# Side-chain swaps in a nanobody against a Lentzea glycosyl hydrolase

Target, glycosyl hydrolase family 20, domain 2, from Lentzea: MAVRRHDKEPRRRTGQFLLCKGMDIRTIGNAGEAAKLLRRHVHEETGIVLGNSPDGVVMVTHEPAMRGLGEDGYALLVSPNAIMLRAATPAGLLHGVEQLRRLLSPGGRVPAVDLTHLTAPAVAPAWM

Starting nanobody: EVQLVESGGGLVQAGGSLRLSCVASGITISNSFLAWYRQPPGNERDWVATIYGDDTDYADSVKGRFTVSRDNAKNTLYLQMNSLEPEDTATYYCWDNWNKIWGQGTLVTVSS

Backbone model:
Amino acid sequence: MAVRRHDKEPRRRTGQFLLCKGMDIRTIGNAGEAAKLLRRHVHEETGIVLGNSPDGVVMVTHEPAMRGLGEDGYALLVSPNAIMLRAATPAGLLHGVEQLRRLLSPGGRVPAVDLTHLTAPAVAPAWM
Amino acid sequence: EVQLVESGGGLVQAGGSLRLSCVASGITISNSFLAWYRQPPGNERDWVATIYGDDTDYADSVKGRFTVSRDNAKNTLYLQMNSLEPEDTATYYCWDNWNKIWGQGTLVTVSS
Repeated sequence: MAVRRHDKEPRRRTGQFLLCKGMDIRTIGNAGEAAKLLRRHVHEETGIVLGNSPDGVVMVTHEPAMRGLGEDGYALLVSPNAIMLRAATPAGLLHGVEQLRRLLSPGGRVPAVDLTHLTAPAVAPAWM
Repeated sequence: EVQLVESGGGLVQAGGSLRLSCVASGITISNSFLAWYRQPPGNERDWVATIYGDDTDYADSVKGRFTVSRDNAKNTLYLQMNSLEPEDTATYYCWDNWNKIWGQGTLVTVSS
């Protein structure tokens, strides 16, 4: 089975990801609400309807092991070839989706970024 | 209120140069995410150039010929267009990505 990743994918060295018709969101873990919101934002801002596929280059990952991000934190990496949003919680994913909407430009352009948004852990009661 | 006003468009011969201006009000341009788009007659708007913080990026069709810049003292975004071709004929728009606001546009016509 041939892997075609090097044949038809545009290679941008200019620091932007371009959302195109026919692209899909890939979800991992409890990421369904975040993916739904992302699809809506992309459609509202660009007219592009993103689908769903395990091979999607727009990846939304609920990753509880990312302990350092805090409850509402997220990591957002945009390269010319992929968008990767990761958070330890569904709430963190939703915050990341809102940041991605802010970065989104007409025509489906997103600047390449490597953002980590940390939140303070929940403040413990004054037991301490 | 955020407003963007473009100027500097006009008729120019192929091979010529033109500088477009986009004067911003209601925002501080130094902490901005701004872009130029253009709409050729009868076509959709196409991306031309972006300035995001200190980073700039260009569509392949204008790379090496166009330069985006800003003057923080005048709160103005510029597009320097050199080596103009008839295919550059379009209405040019300034876009503020943070506020999701377009300017009114300025027409550039490049004749052969």

The site centers on the target's helical Arg101 to Leu103, the following loop through Pro106, and nearby Gln16, Arg109, Pro111 and Val113. The nanobody's CDR1 and CDR2 loops reach the Pro111 side, CDR3 meets the helix and loop, and framework aromatics rest against Pro106, Gln16 and Arg109.

All structures and binding effects here come from computation, and none has been measured. Numbering is sequential along each chain, without an antibody scheme. Every swap is in the nanobody, and each candidate is compared with the working design, the best so far.

## Phe33 to Leu and Tyr52 to Leu

Can leucines stand in for these rings in CDR1 and CDR2?

Result: The pair is predicted to be very harmful. Phe33 lies against the target's Leu103 and Pro111, and Tyr52 against Pro111 and Val113. The smaller leucines may cover this nonpolar patch poorly, though the candidate has no reliable pose to inspect.

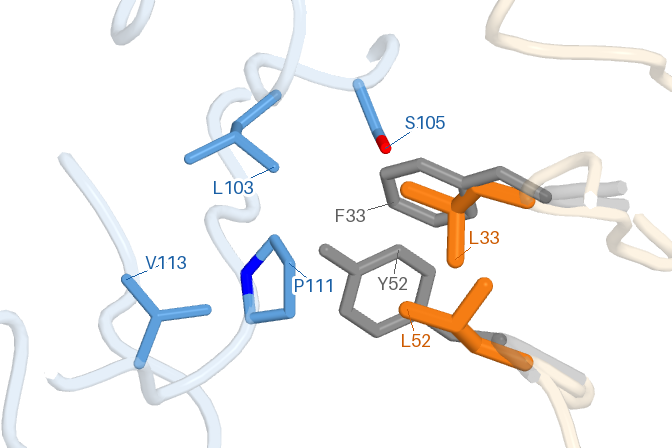
Both leucine swaps, overlaid on the earlier pose near Leu103 and Pro111, with old side chains gray, new ones orange and target residues blue. Here and below, any dashes link polar atoms that lie close in one sampled model; the description keeps to bonds found in a majority of the models.

## Tyr52 to Asn and Asn97 to Gly

What do smaller residues do in CDR2 and CDR3?

Result: Predicted affinity falls sharply. Asn97 hydrogen-bonds to the target's Ser105 and the backbone of Arg102, Leu103 and Leu104, and glycine has no side chain to offer them. The ring beside Pro111 also goes. Either loss could explain why the pose becomes uncertain.

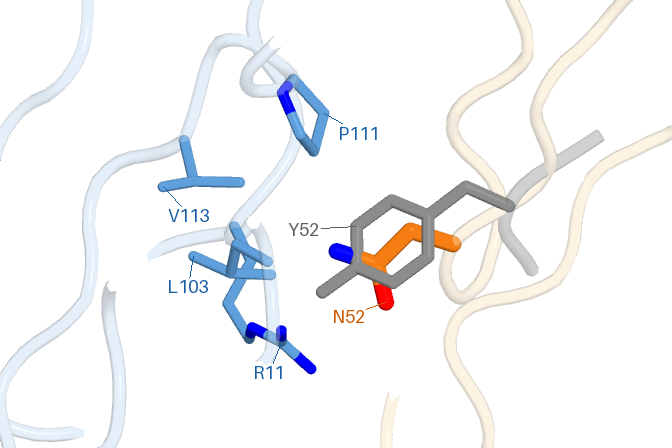
Tyr52 to Asn near the target's Leu103, Pro111 and Val113.

## Tyr52 to Arg and Asp55 to Ser

How does a more positive CDR2 fare?

Result: Together the swaps are predicted to be advantageous, and this becomes the working design. Arg52 only grazes the target's Pro111, Ala112 and Val113, where tyrosine made firmer contact. Neither residue at 55 holds a steady contact, so the contacts do not explain the gain.

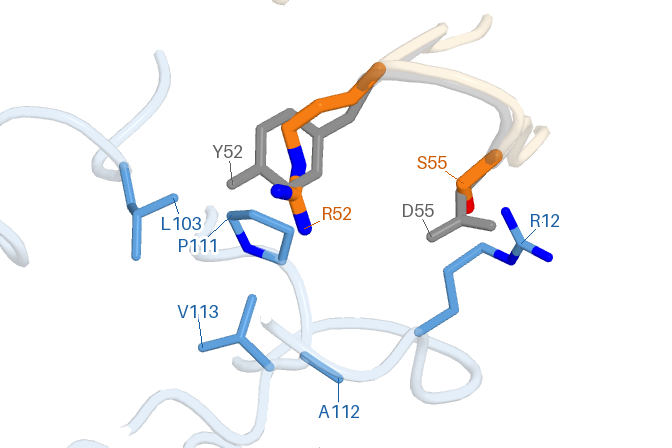
Tyr52 to Arg and Asp55 to Ser, with the target's Arg12, Pro111 and Val113.

## Asp54 to Ser and Asp57 to Tyr

What if CDR2 gives up its remaining acids?

Result: This is predicted to be severely damaging, and no dependable pose emerges. Asp54 has no lasting partner, while Asp57 now just brushes the target's Gly15 and Gln16. Lost charge or added bulk could be responsible.

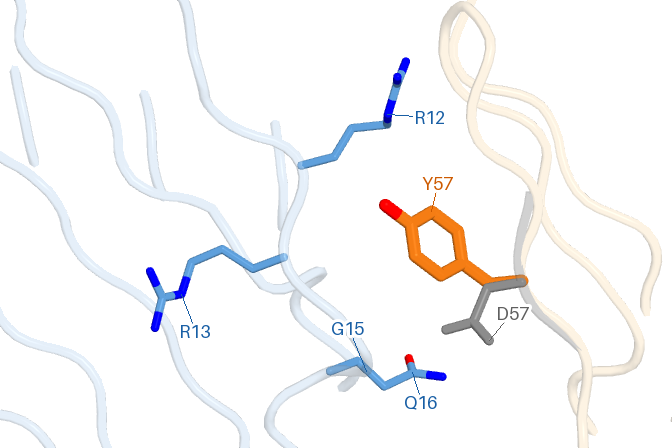
Asp57 to Tyr, overlaid on the earlier pose near the target's Arg13, Gly15 and Gln16.

## Ser55 to Glu and Lys100 to Asp

How are new acids in CDR2 and CDR3 received?

Result: Predicted affinity drops steeply. The nanobody adopts a different pose, in which previously unengaged position 55 forms a salt bridge with the target's Lys21. Lys100's hydrogen bonds to the backbone of Arg101, Arg102 and Leu104 disappear, as aspartate cannot donate to backbone carbonyls. The new bridge apparently does not compensate.

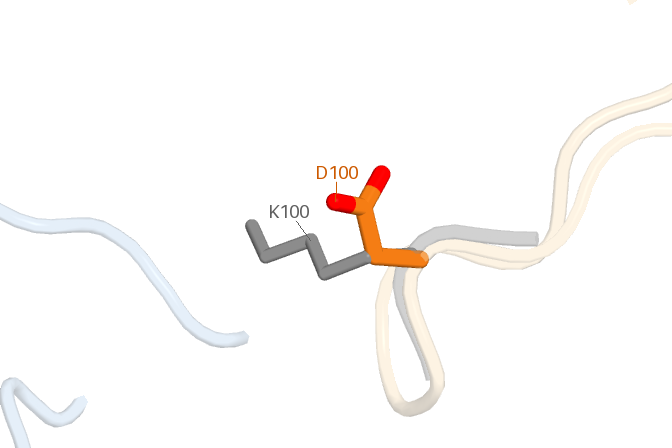
Lys100 to Asp, with the old binder overlaid on the new pose and no target residue near enough to draw.

## Phe33 to Leu and Trp98 to Phe

Can CDR1 and CDR3 manage with less bulk?

Result: The combination is predicted to be highly harmful. Phe33 and Trp98 both touch the target's Leu103, and also Pro111 and Arg102 respectively. Shrinking both may leave Leu103 poorly covered, but the pose is too uncertain to tell.

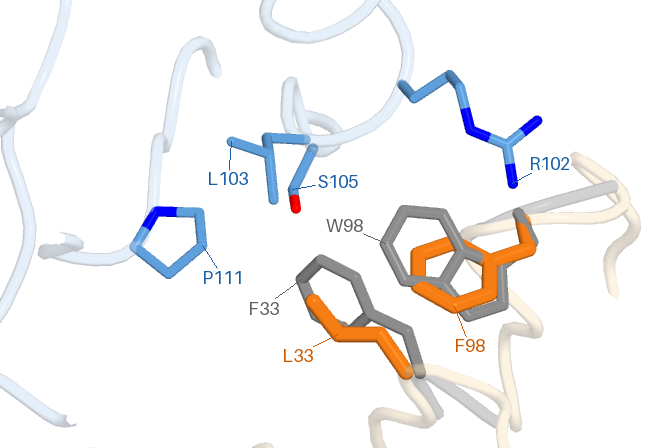
Phe33 to Leu and Trp98 to Phe, overlaid on the earlier pose near Arg102, Leu103 and Pro111.

## Ser55 to Thr

Does an extra methyl group in CDR2 matter?

Result: The swap is predicted to be harmless, with no clear gain. Neither side chain steadily touches the target, which probably explains the indifference. The working design keeps Ser55.

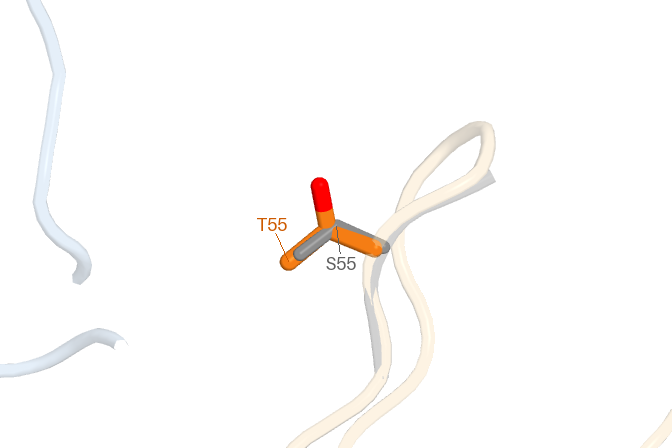
Ser55 to Thr, with the old binder overlaid on the new pose and no target residue within drawing range.

## Phe33 to Tyr and Asp57 to Ile

What comes of adding a hydroxyl in CDR1 and replacing an acid in CDR2?

Result: Predicted affinity falls a long way. Tyr33 keeps the contacts with the target's Leu103 and Pro111 and adds hydrogen bonds to Ser105 and the Leu103 backbone. Ile57 settles against Gln16, which aspartate only skimmed. These added contacts do not explain the decline, though losing Asp57's charge might.

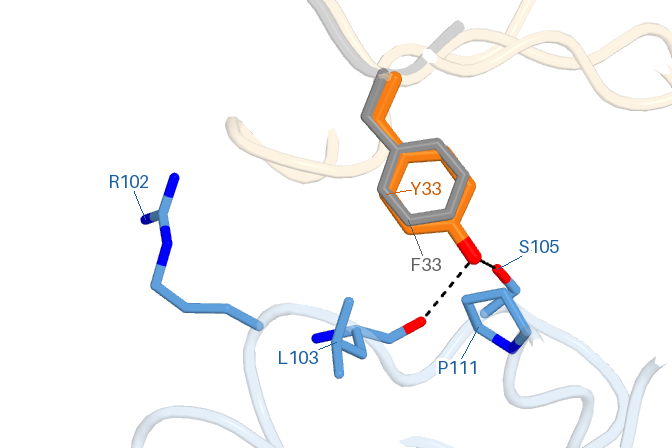
Phe33 to Tyr among the target's Leu103, Ser105 and Pro111.

## Asp54 to Met and Ser55 to Tyr

Do larger side chains suit this turn of CDR2?

Result: The pair is predicted to be harmful. Met54, like the aspartate, finds no steady partner. Tyr55 gains a hydrogen bond to the target's Gly15 backbone, so the contacts leave the loss unexplained.

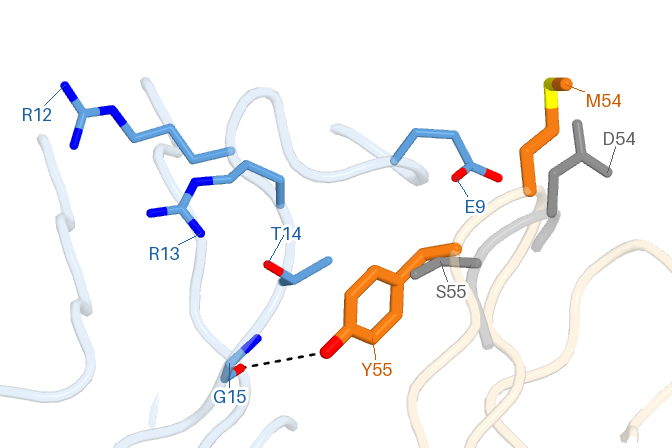
Asp54 to Met and Ser55 to Tyr near the target's Arg12 to Gly15.

## Asp57 to Tyr and Trp98 to Met

What happens when CDR2 gains a ring and CDR3 loses one?

Result: A large fall in affinity is predicted, with no trustworthy pose. Flexible methionine replaces the broad ring lying against the target's Arg102 and Leu103, while tyrosine again displaces the acid near Gln16. Their effects cannot be separated.

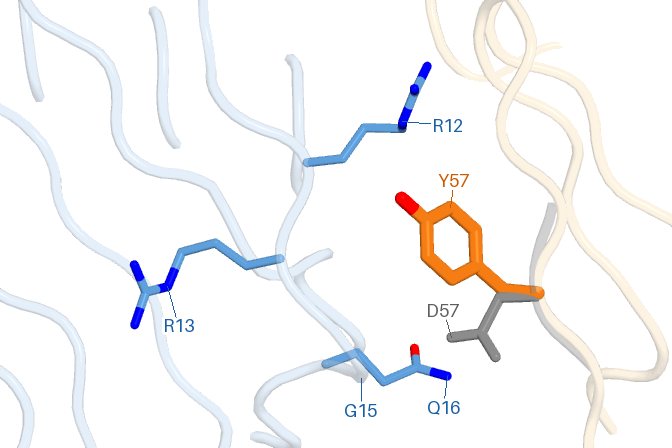
Asp57 to Tyr, overlaid on the earlier pose beside the target's Arg13, Gly15 and Gln16.

## Arg52 to Ser and Trp98 to Ile

Can more compact residues serve at these CDR2 and CDR3 positions?

Result: These swaps are predicted to be very damaging, and the pose is unresolved. Serine may be too short for even Arg52's light touch on the target's Pro111 to Val113. Branched isoleucine also lacks the flat face that Trp98 presents to Arg102.

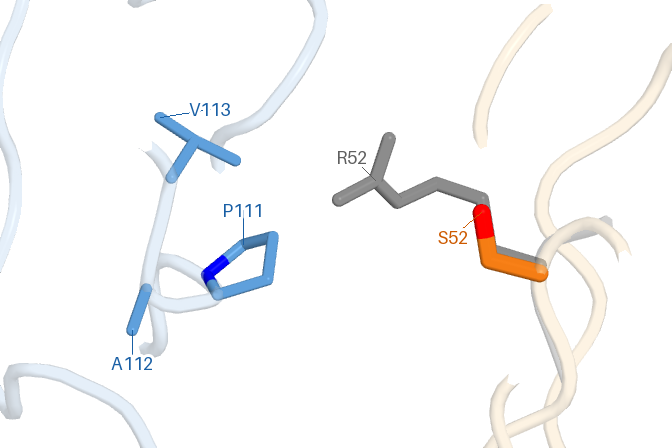
Arg52 to Ser, overlaid on the earlier pose near the target's Pro111, Ala112 and Val113.

## Trp98 to Phe

How does a smaller CDR3 ring fare on its own?

Result: It is predicted to be helpful, and Phe98 joins the working design. The ring stays against the target's Arg102 but leaves Leu103. The nanobody's Asp57 gains a salt bridge with Arg13, and its Tyr37 and Glu44 reach the target's Val3 and Ala2. Meanwhile, Trp47 loses Gln16, and Asn97 loses its bond to Leu103.

The smaller ring may let the nanobody seat differently. This result also implicates Leu33 in the earlier loss when it accompanied Phe98.

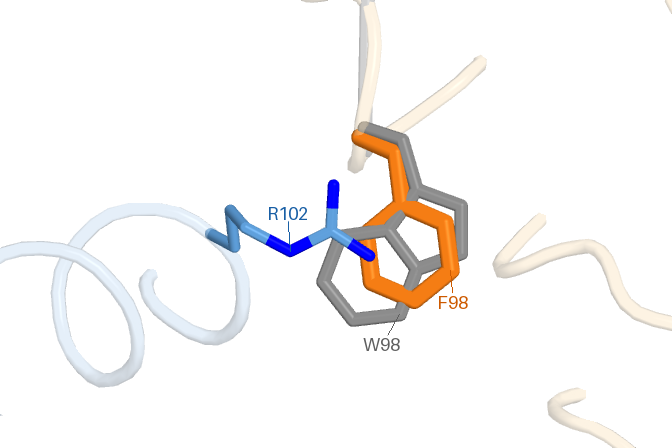
Trp98 to Phe beside the target's Arg102, with the old binder overlaid on the new pose.

## Asp57 to Ser

Can a neutral polar residue replace this CDR2 acid?

Result: Predicted affinity plunges, and the pose becomes unreliable. Serine cannot reproduce Asp57's salt bridge with the target's Arg13. This lone swap suggests that the carboxylate matters, plausibly because that stretch of the target is rich in arginine.

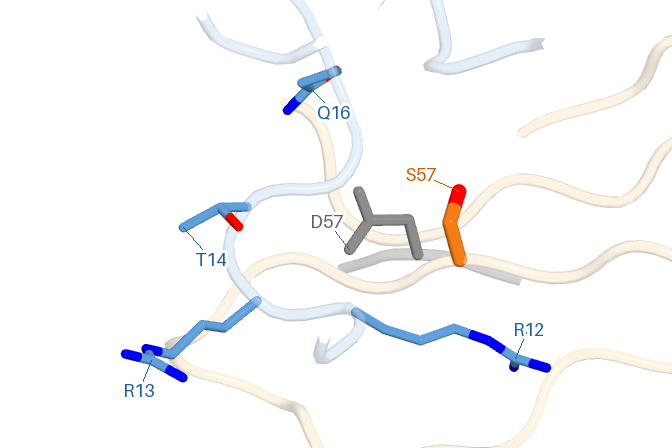
Asp57 to Ser near the target's Arg12, Arg13 and Gln16.

## Asp57 to Thr and Phe98 to Trp

What does threonine in CDR2 do alongside a restored CDR3 tryptophan?

Result: The pairing is predicted to be strongly harmful. Thr57 loses the bridge to the target's Arg13, and the pose shifts. Trp98 and Asn97 regain Leu103, but Tyr37 and Glu44 lose the target's N-terminal residues. Both swaps may contribute.

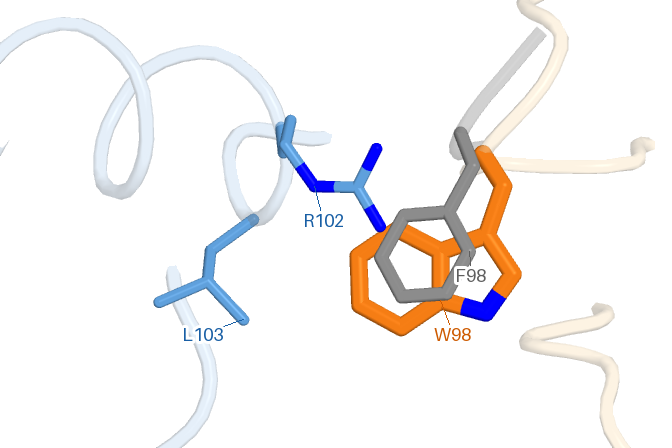
Phe98 to Trp beside the target's Arg102 and Leu103.

## Asn97 to Leu

Will a nonpolar residue of similar size do in CDR3?

Result: Leu97 is predicted to be severely damaging, leaving no credible pose. Asn97 hydrogen-bonds to the target's Ser105 and the backbone of Arg102 and Leu104. Leucine's side chain cannot, and would probably leave those polar groups unsatisfied.

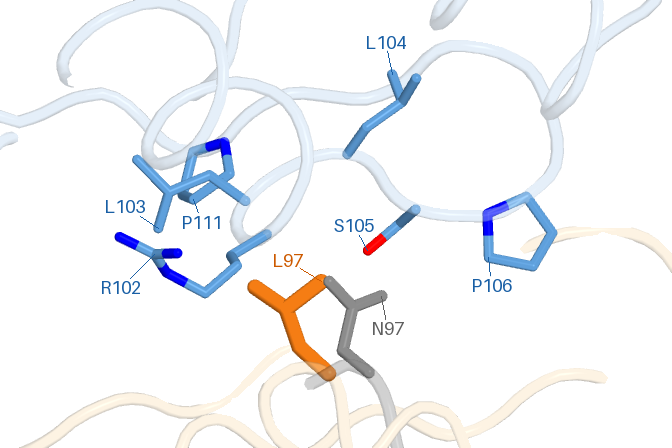
Asn97 to Leu beside the target's Arg102 to Pro106.

## Lys100 to Gly

What follows from removing this long CDR3 side chain?

Result: Predicted affinity falls heavily, and the placement becomes doubtful. Lys100 touches the target's Glu45 and hydrogen-bonds to the backbone of Arg101 and Leu104. Its positive charge likely suits the carbonyls at the helix end, and glycine offers neither charge nor reach.

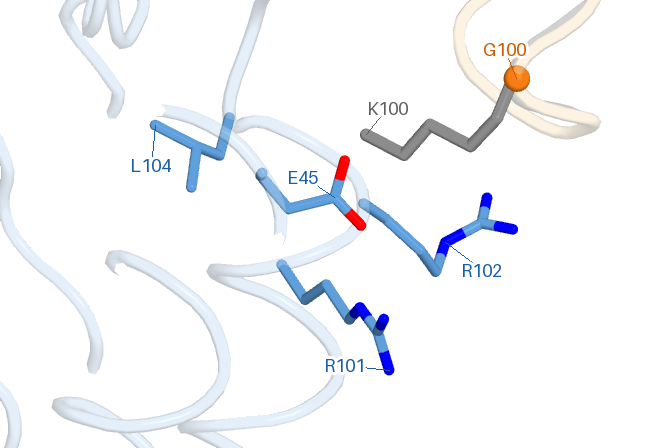
Lys100 to Gly, overlaid on the earlier pose near the target's Glu45, Arg101 and Leu104.

## Phe33 to Met and Arg52 to Phe

What if the ring moves from CDR1 to CDR2?

Result: Predicted affinity rises, and both swaps enter the working design. Met33 keeps the contacts with the target's Leu103 and Pro111. Phe52 reaches Leu103, Pro111 and Trp127, where arginine met only Pro111. Fuller nonpolar coverage may outweigh Tyr37's lost contact and hydrogen bond with Pro106, though neither swap can be credited alone.

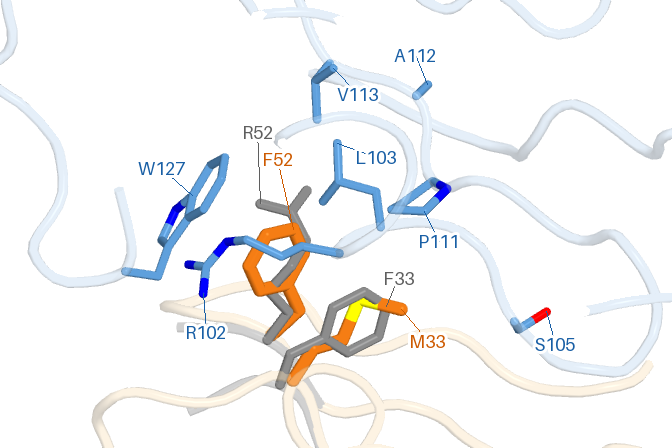
Phe33 to Met and Arg52 to Phe among the target's Leu103, Pro111 and Trp127.

## Asp57 to His and Asn97 to Thr

Can other polar residues fill these CDR2 and CDR3 positions?

Result: The pair is predicted to be very harmful, and no convincing pose remains. Asp57 now hydrogen-bonds to the target's Gln16, and Asn97 to the backbone of Arg102 and Leu104. Histidine lacks the negative charge and threonine the amide, so either could disrupt the fit.

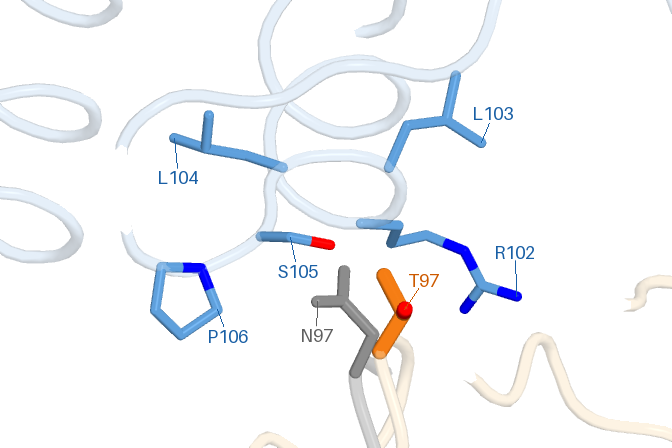
Asn97 to Thr beside the target's Arg102, Leu104 and Ser105.

## The design as a whole

The best design carries Met33, Phe52, Ser55 and Phe98. Its predicted binding is far better than the starting nanobody's, and its interface is modelled with confidence.

Final sequence: EVQLVESGGGLVQAGGSLRLSCVASGITISNSMLAWYRQPPGNERDWVATIFGDSTDYADSVKGRFTVSRDNAKNTLYLQMNSLEPEDTATYYCWDNFNKIWGQGTLVTVSS

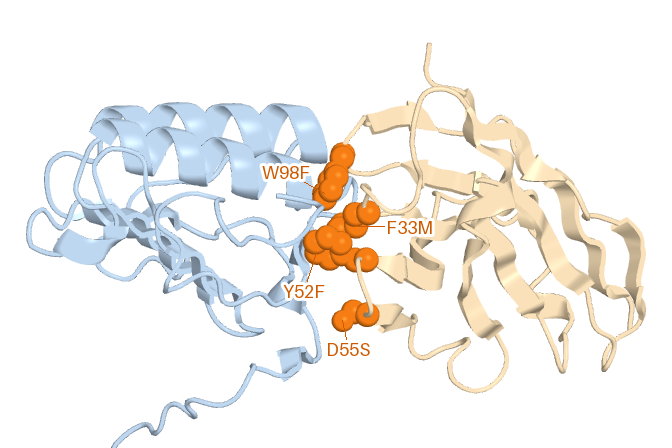
The final complex, target pale blue and nanobody pale orange, with side chains that differ from the start as orange spheres.

## What this target wants

The predictions favor polar anchors in CDR3: the amide of Asn97 against the target's Arg102 and Leu104 backbone, and Lys100 bonding to the Arg101 and Leu104 backbone while forming a salt bridge with Glu45. They also favor Asp57, near Arg13 and Gln16. Every candidate replacing one of these fares far worse, including a lone swap at each.

Nonpolar side chains suit the neighboring surface. Met33 and Phe52 together cover Leu103 and Pro111, with Phe52 also reaching Trp127. Position 98 favors phenylalanine over tryptophan, finishing against Arg102 and Trp127. Trp47 against Gln16 and Arg109, and Trp95 and Trp102 against Pro106, complete the interface but are untested. Position 55 accepts serine or threonine.

The predictions argue against replacing the polar anchors. More tentatively, since these appear only in paired swaps, they disfavor leucine at 33, smaller side chains at 52 and nonaromatic ones at 98. An extra hydrogen bond or salt bridge is not enough to make a design better.